# Minibinder variants against a DUF86 domain-containing protein

The target was a DUF86 domain-containing protein from the Patescibacteria group.

Target sequence: MDNFEKISLRLAKLEEYRKALNRFKAVEAVDLQKDRDKAAIVERNLQLAIECCVDIAELLIISGRLKKADDGKDAIIIVGEAGIIDKEFAREFSKTVGFRNLLIHEYLDIDYQKVAENLKSNLEDFEVFAQSVARYLTG

Starting binder: MLSEKEIKEIGKKLVKEGFDVYLVVRLQLAYRRLERAYKSGDKKEYKKALEDLIKVIIELIESYLKQ

Modelled complex:
């Protein structure tokens, strides 16, 4: 499987996770706090979407022979510095990758107000990332 | 069957014409799946790959017409 196919399959998975999250874009924090199953779906799909973006960034680094990333946030920054995605977007989007680490390590203290408030913008960020990568792959 | 070069050039043309670039990538991926299924002789996978390709084509057209 070549790098185009590896990245393209992950773009398809990212869309799958985005679709699962999209039906919750109007969710309020109280809904997540009161409904553990709904919270678990949102948390899991958000984590998976971010992981897809990091995986795609790492594959782009390898295929482009770019400098090695220190972590997932750095991978996003490097892809932005290479011009594959907009540099300013990459700086802001790398903060979303940091949020994924909180979801993994601090799940007992998740701020559902912040999750609910940011969900729509996170979905928009995933779309911008996916479109930028797709544009690079077709160029 | 189209060559990889031909499908890549079709993809570039579709993007230039204003088709959704993400769906163009999906189209190219769906075509590769169909080609593999054809060459392997796996009729079950071929039917699935063809269904996937048709769905992507329809989605691509619908997205374009909504612009």
């Amino acid at each position: 499987m070549d790098n185009f196919e590896k990245i393209s399959l992950r773009l398809a998975k990212l869309e799958e996770y985005r679709k699962a999250l999209n039906r919750f874009k109007a969710v309020e924090a109280v809904d997540l706090q009161k409904d553990r199953d709904k919270a678990a779906i949102v948390e899991r799909n958000l984590q998976l979407a971010i992981e897809c973006c990091v995986d795609i960034a790492e594959l782009l680094i390898i295929s482009g022979r770019l400098k090695k990333a220190d972590d997932g946030k750095d991978a996003i920054i490097i892809v932005g510095e290479a011009g594959i995605i907009d540099k300013e977007f990459a700086r802001e989007f790398s903060k979303t990758v940091g949020f994924r680490n909180l979801l993994i390590h601090e799940y007992l203290d998740i701020d559902y107000q912040k999750v609910a408030e940011n969900l729509k913008s996170n979905l928009e960020d995933f779309e911008v990332f996916a479109q930028s990568v797709a544009r690079y792959l077709t160029g | 069957m189209l060559s990889e070069k031909e499908i890549k050039e079709i993809g570039k043309k579709l993007v230039k014409e204003g088709f959704d670039v993400y769906l163009v990538v999906r189209l190219q991926l769906a075509y590769r799946r169909l080609e593999r299924a054809y060459k392997s002789g796996d009729k079950k996978e071929y039917k699935k790959a063809l269904e996937d390709l048709i769905k992507v084509i329809i989605e691509l057209i619908e997205s374009y017409l909504k612009q």

All structures and outcomes here are computed predictions, not experimental measurements.

## The second helix and the loop before it

Asp20→Ser + Gln28→Ile was a heavy loser for predicted binding. In the starting binder, loop residue Asp20 hydrogen-bonded to target Gln131, and Gln28 in the second helix rested against target Phe4. The variant could not be placed reliably on the target, and neither change could be singled out as the cause.

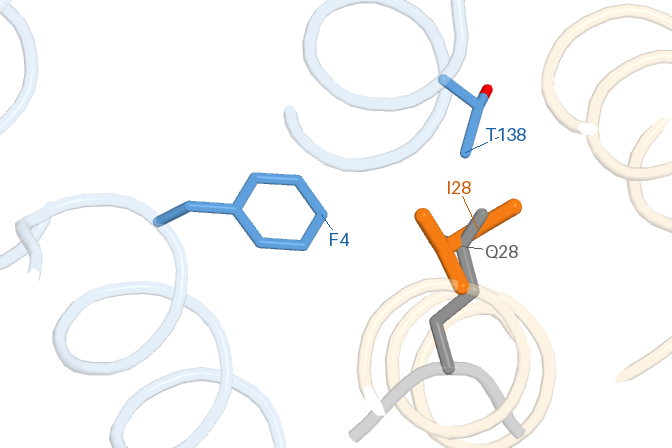
Gln28→Ile near target Phe4 and Thr138, with the old side chain gray, the new one orange and target residues blue. Here and below, any dashes link polar atoms that lie close in one sampled model; a bond that most other predictions lack is treated as absent in the text.

When Val21→Leu + Arg32→Ile was applied, predicted binding went down. Binder Val21 had nestled among target Gln131, Ala134, Arg135 and Thr138, while Arg32 had formed a salt bridge with target Asp2 and leaned on Phe4. Extra bulk at one site or lost charge at the other might have mattered, but no dependable complex emerged.

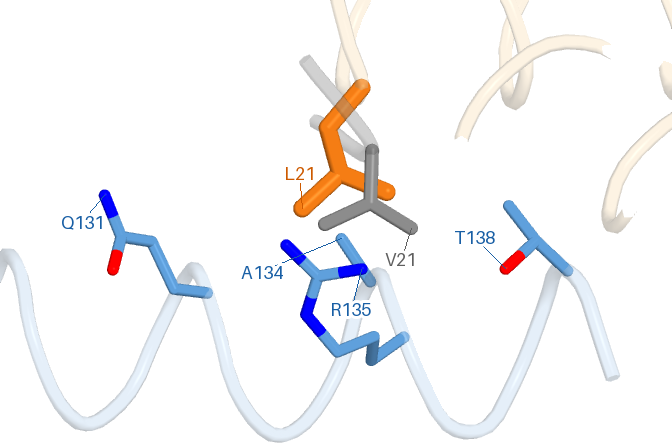
Val21→Leu beside target Gln131, Ala134, Arg135 and Thr138.

Introducing Arg32→Glu alone weakened modelled binding sharply and left the binder's position uncertain. The change put a negative charge near target Asp2 and Glu5, so repulsion probably replaced the former salt bridge.

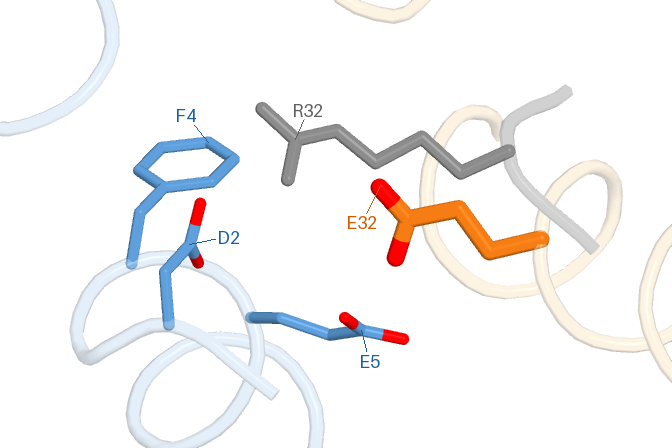
Arg32→Glu with target Asp2, Phe4 and Glu5.

Once Leu29→Gln was made, the binder was predicted to grip far more loosely than the current lead, still the starting design. Leu29 had lain against target Glu5, Ser8 and Leu9. The variant had no trustworthy docking, but a polar amide was presumably a poor substitute for leucine's hydrophobic surface.

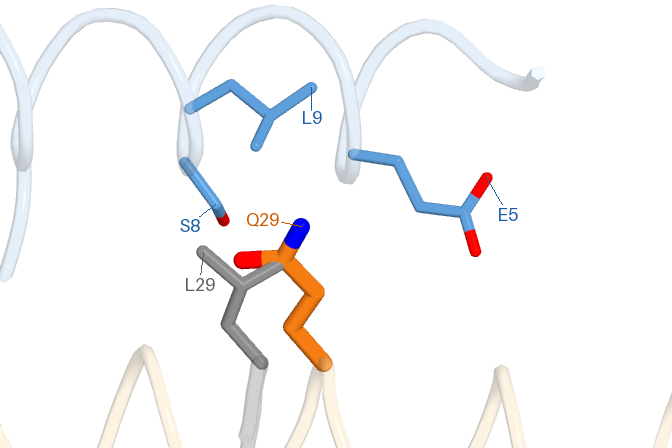
Leu29→Gln with target Glu5, Ser8 and Leu9.

Leu29→Glu was tried next, and binding dropped steeply, per the model. Again no clear binding arrangement was found. A carboxylate is costly to bury and would have sat near target Glu5, but since uncharged glutamine also fared badly, losing hydrophobic packing seemed the shared problem.

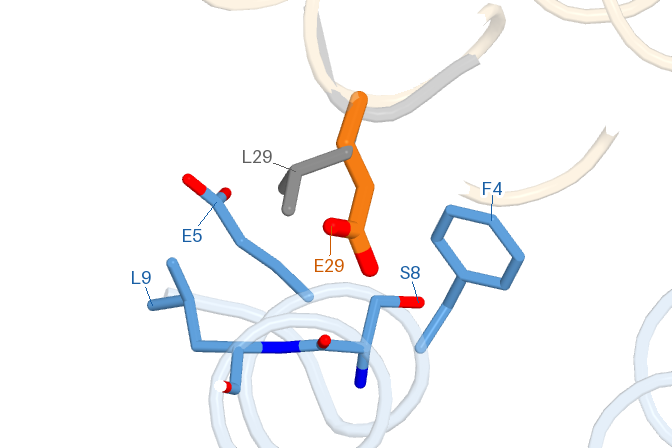
Leu29→Glu, laid onto the earlier design's pose, with target Phe4, Glu5, Ser8 and Leu9.

## The surface around target Leu11, Glu15 and Ala134

Arg26→Tyr came out neutral for predicted binding. Binder Arg26 had only grazed target Ala12, whereas tyrosine lay against it and hydrogen-bonded to Glu15. Binder Lys12 also reached target Gly139. Meanwhile, binder Tyr22 gave up target Leu11 and Glu15 for contact with Ala130 and a hydrogen bond to the Gln131 backbone. The gains and losses may have cancelled, and the change was not kept.

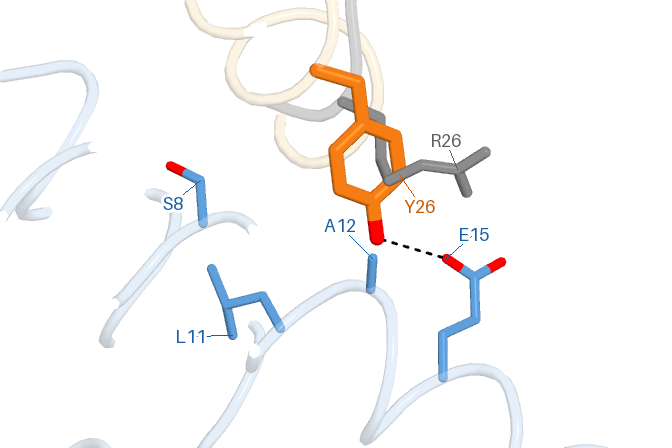
Arg26→Tyr with target Ser8, Leu11, Ala12 and Glu15.

With Tyr22→Val applied, predicted binding went up greatly. Tyrosine had touched target Leu11 and Glu15 and hydrogen-bonded to the Leu11 backbone. Valine instead sat against target Ala130, Gln131 and Ala134. Alanines leave a shallow, nonpolar surface, and a compact side chain plausibly let the helices settle together well enough to outweigh the lost hydrogen bond. This variant became the current lead.

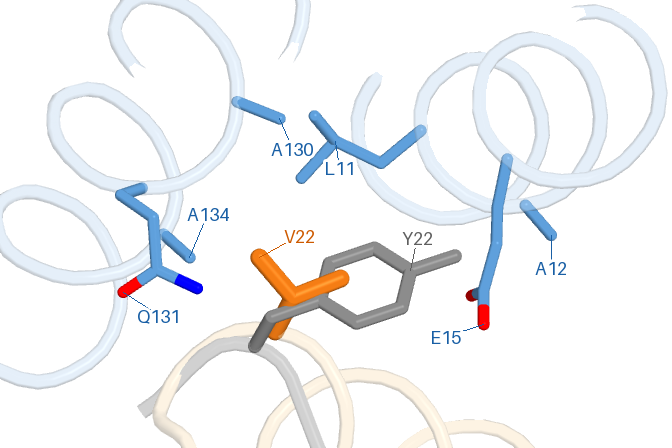
Tyr22→Val among target Leu11, Glu15, Ala130, Gln131 and Ala134.

Introducing Val22→Ala + Glu59→Asp weakened predicted binding severely, with no convincing placement on the target. In the current lead, Glu59 on the third helix formed a salt bridge with target Lys19, despite lying near the like-charged Glu15. Alanine may have underfilled valine's site, or the shorter aspartate may have fallen short of the lysine. The pair did not distinguish these possibilities.

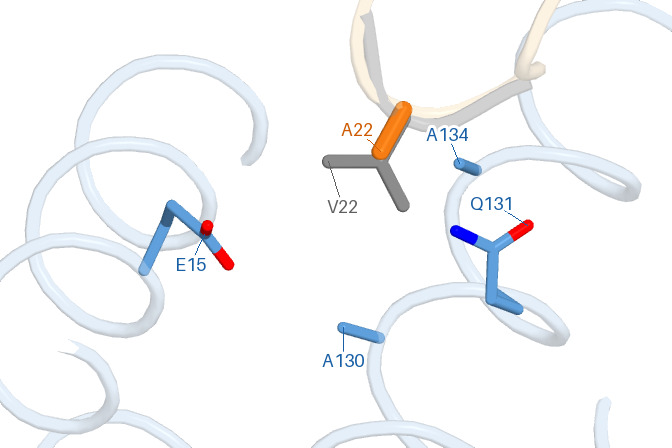
Val22→Ala with target Glu15, Ala130, Gln131 and Ala134.

Once Arg26→Leu was made, the modelled grip was tighter than the current lead's. In that lead, Arg26 formed a salt bridge with target Glu15 but also lay near the positive Lys19. Leucine packed against target Leu11 and Ala12, and binder Val22 gained contact with Glu15. Nonpolar packing apparently served better than a charge caught between attraction and repulsion. Leu26 was carried forward.

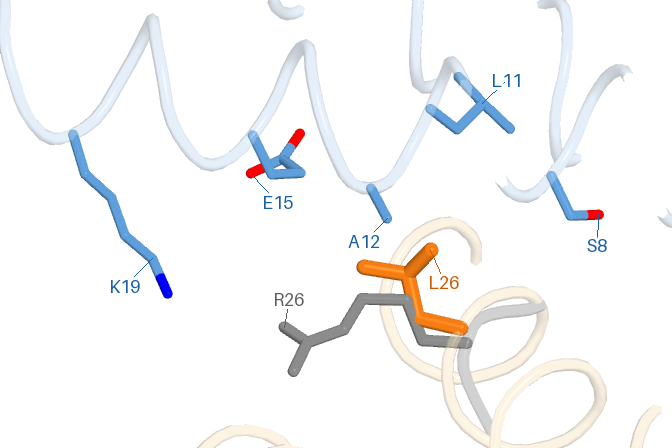
Arg26→Leu with target Leu11, Ala12, Glu15 and Lys19.

## The central contacts and their flanks

Val25→Met + Glu59→Gln was tried, and binding fell a long way, per the model. Binder Val25 sat centrally, against target Phe4, Ser8, Ala134 and Leu137. Methionine kept these and added Leu11 and Thr138, but binder Val21 lost Thr138, and Gln59 could not keep the salt bridge to target Lys19. Crowding, the missing charge pair or both could have been responsible.

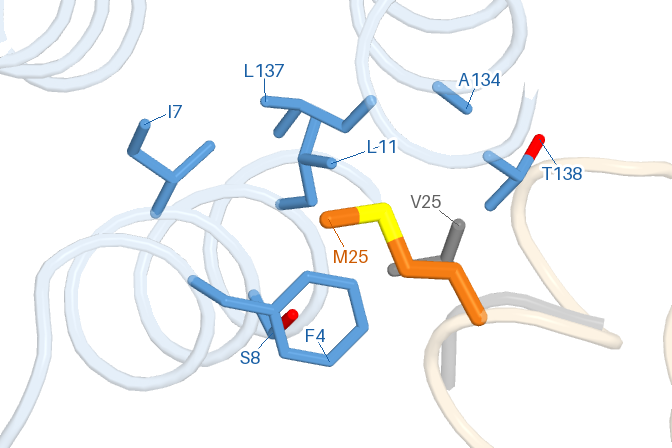
Val25→Met among target Phe4, Ser8, Leu11, Ala134, Leu137 and Thr138.

Lys8→His rated as neutral for predicted binding. Lysine, on the binder's first helix, had no lasting contact with the target, while histidine rested on target Thr138. That peripheral touch seemed insufficient by itself, and the current lead stayed.

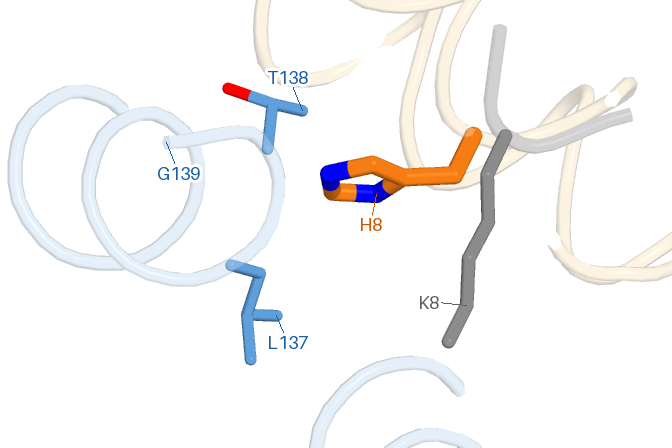
Lys8→His near target Leu137, Thr138 and Gly139.

When Leu26→Ala + Arg32→Gln was applied, expected binding went down. Ala26 no longer reached target Leu11 and Ala12. Gln32 traded the salt bridge with target Asp2 for a hydrogen bond and lost the packing against Phe4. Both sites gave up nonpolar contact, so either could have contributed.

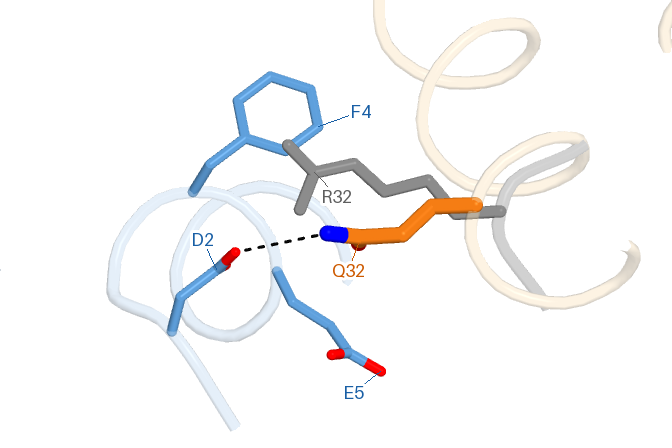
Arg32→Gln with target Asp2, Phe4 and Glu5.

Introducing Arg32→Met left predicted binding about the same, and it was not adopted. Methionine kept the contact with target Phe4 without bridging to Asp2, and binder Asp20 came near the like-charged target Glu127. The salt bridge therefore looked dispensable when a long side chain still covered Phe4. This suggested that glutamate had done harm at position 32 beyond simply removing the bridge.

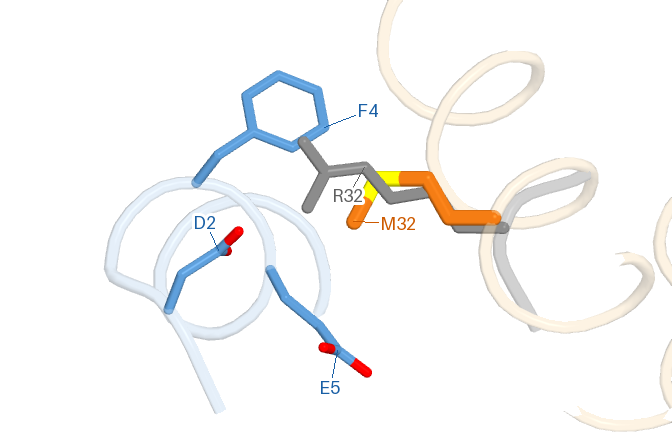
Arg32→Met with target Asp2, Phe4 and Glu5.

Once Gln28→Glu was made, the binder was predicted to hold on about as tightly as the current lead, which was retained. Both side chains leaned on target Phe4. Their similar shape probably mattered more here than their different charge.

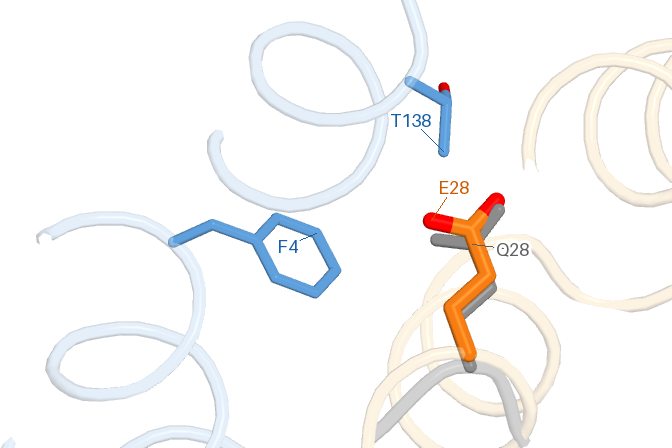
Gln28→Glu near target Phe4 and Thr138.

Val21→Leu + Glu59→Leu was tried, and computed binding dropped. Leu21 kept target Ala134, Arg135 and Thr138 but lost Gln131, while Leu59 gave up the salt bridge to target Lys19. Binder Val22 came away from target Ala134, binder Val25 left Ser8 and Leu137, and binder Asp20 approached target Glu127. The larger residue at position 21 may have propped the helices apart, though its effect was not separated from the lost bridge.

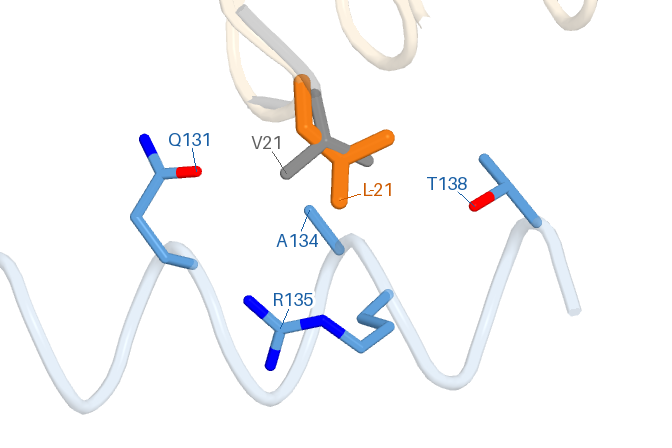
Val21→Leu with target Gln131, Ala134, Arg135 and Thr138.

## The first helix and the start of the second

Lys8→His + Val21→Pro was a predicted winner for binding. His8 lay against target Thr138 and now also hydrogen-bonded to the Gly139 backbone. Pro21 touched target Ala134 and Arg135, giving up valine's contacts with Gln131 and Thr138, while binder Val15 regained a contact with Thr138.

Because histidine alone had been neutral, the gain seemed to need proline, either in its own right or in partnership. Proline is well tolerated at the start of a helix, and its compact ring may have let the first helix sit closer to the target. Both changes entered the current lead.

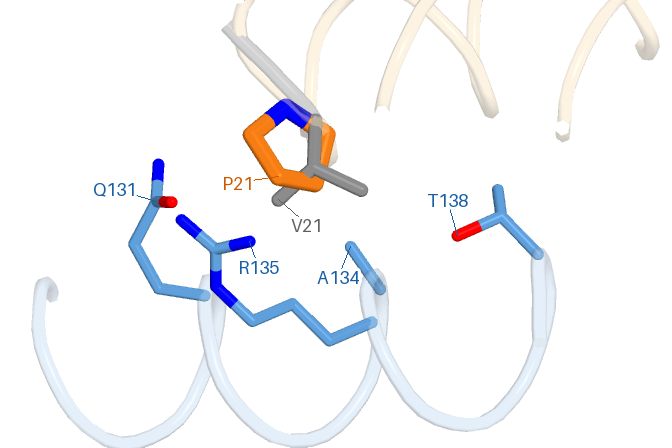
Val21→Pro with target Gln131, Ala134, Arg135 and Thr138.

With Glu17→Arg + Gln28→Met applied, predicted binding stayed flat. Neither residue at binder position 17 engaged the target steadily. Met28 lay against target Phe4 as glutamine had, while binder Val25 lost its contact with that ring. The more hydrophobic side chain brought no evident benefit, and the pair was set aside.

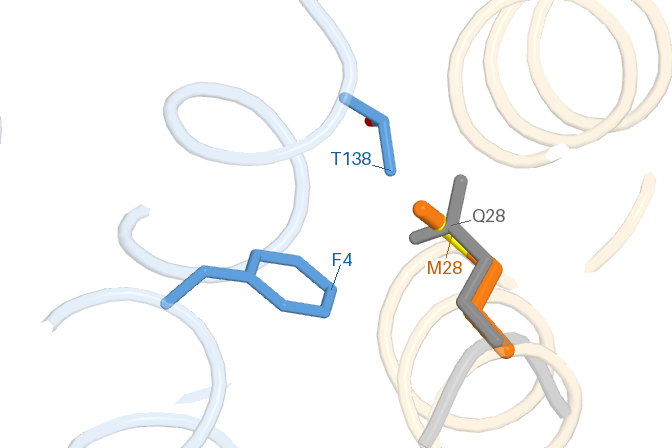
Gln28→Met near target Phe4 and Thr138.

Introducing Glu6→Gln left modelled binding essentially unchanged. This first-helix position made no consistent target contact with either side chain, which probably explained why removing its charge mattered so little. Glu6 was retained.

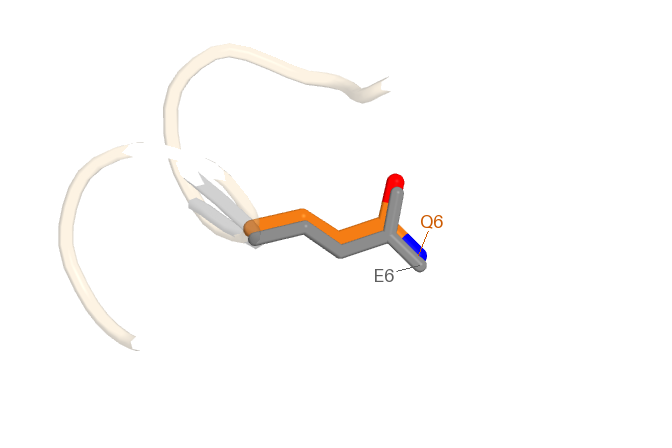
Glu6→Gln, with no target residue close enough to be drawn.

Once Pro21→Asp was made, the predicted grip was looser than the current lead's. Aspartate kept the contacts with target Ala134 and Arg135 and added a salt bridge to the arginine, but binder His8 lost its hydrogen bond to the target Gly139 backbone. The new charge pair apparently did not repay that loss and the cost of placing a carboxylate against a partly nonpolar surface. Pro21 stayed.

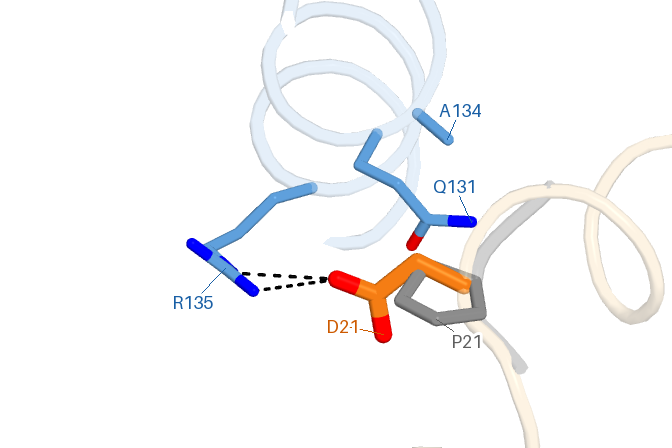
Pro21→Asp with target Gln131, Ala134 and Arg135.

## The interface as a whole

The best design carried Lys8→His + Val21→Pro + Tyr22→Val + Arg26→Leu. It was predicted to bind far better than the starting binder, with a confidently modelled interface.

Final binder: MLSEKEIHEIGKKLVKEGFDPVLVVLLQLAYRRLERAYKSGDKKEYKKALEDLIKVIIELIESYLKQ

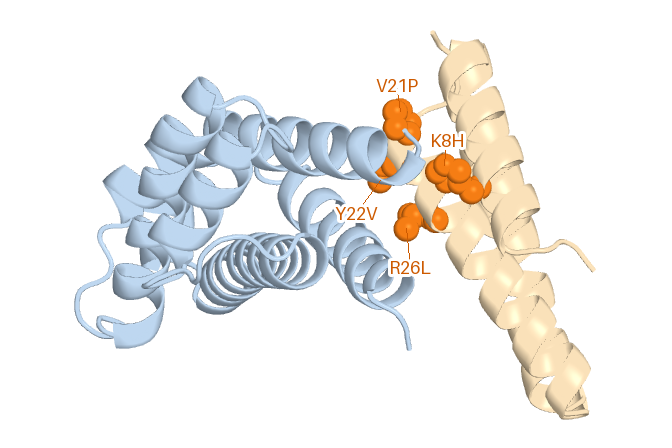
The final complex, with the target pale blue, the binder pale orange and side chains that differ from the start shown as orange spheres.

The predictions favored a second helix presenting small to medium nonpolar side chains to the target's helices. On the binder, that meant Pro21 against target Ala134 and Arg135, Val22 against Ala130 to Ala134, Val25 between Ser8 and Leu137, Leu26 on Ala12, and Leu29 across Glu5, Ser8 and Leu9. Replacing Tyr22 with compact valine gave the largest predicted gain.

Around this core, the favored design had binder His8 and Val15 at target Thr138, His8 bonded to the Gly139 backbone, and Asp20 bonded to Gln131. It also kept salt bridges from binder Arg36 to target Glu5, which was never varied, and from binder Glu59 to target Lys19, which was only altered alongside other changes. Position 32 accepted arginine or methionine over target Phe4, and position 28 tolerated glutamine, glutamate or methionine.

The predictions argued against polar residues at binder position 29, acidic ones at 21 and 32, and tyrosine at 22. Paired changes also cautioned, less firmly, against enlarging 21 or 25 and against trimming 22 or 26 to alanine. Close nonpolar fit generally appeared to count for more than an added hydrogen bond or salt bridge.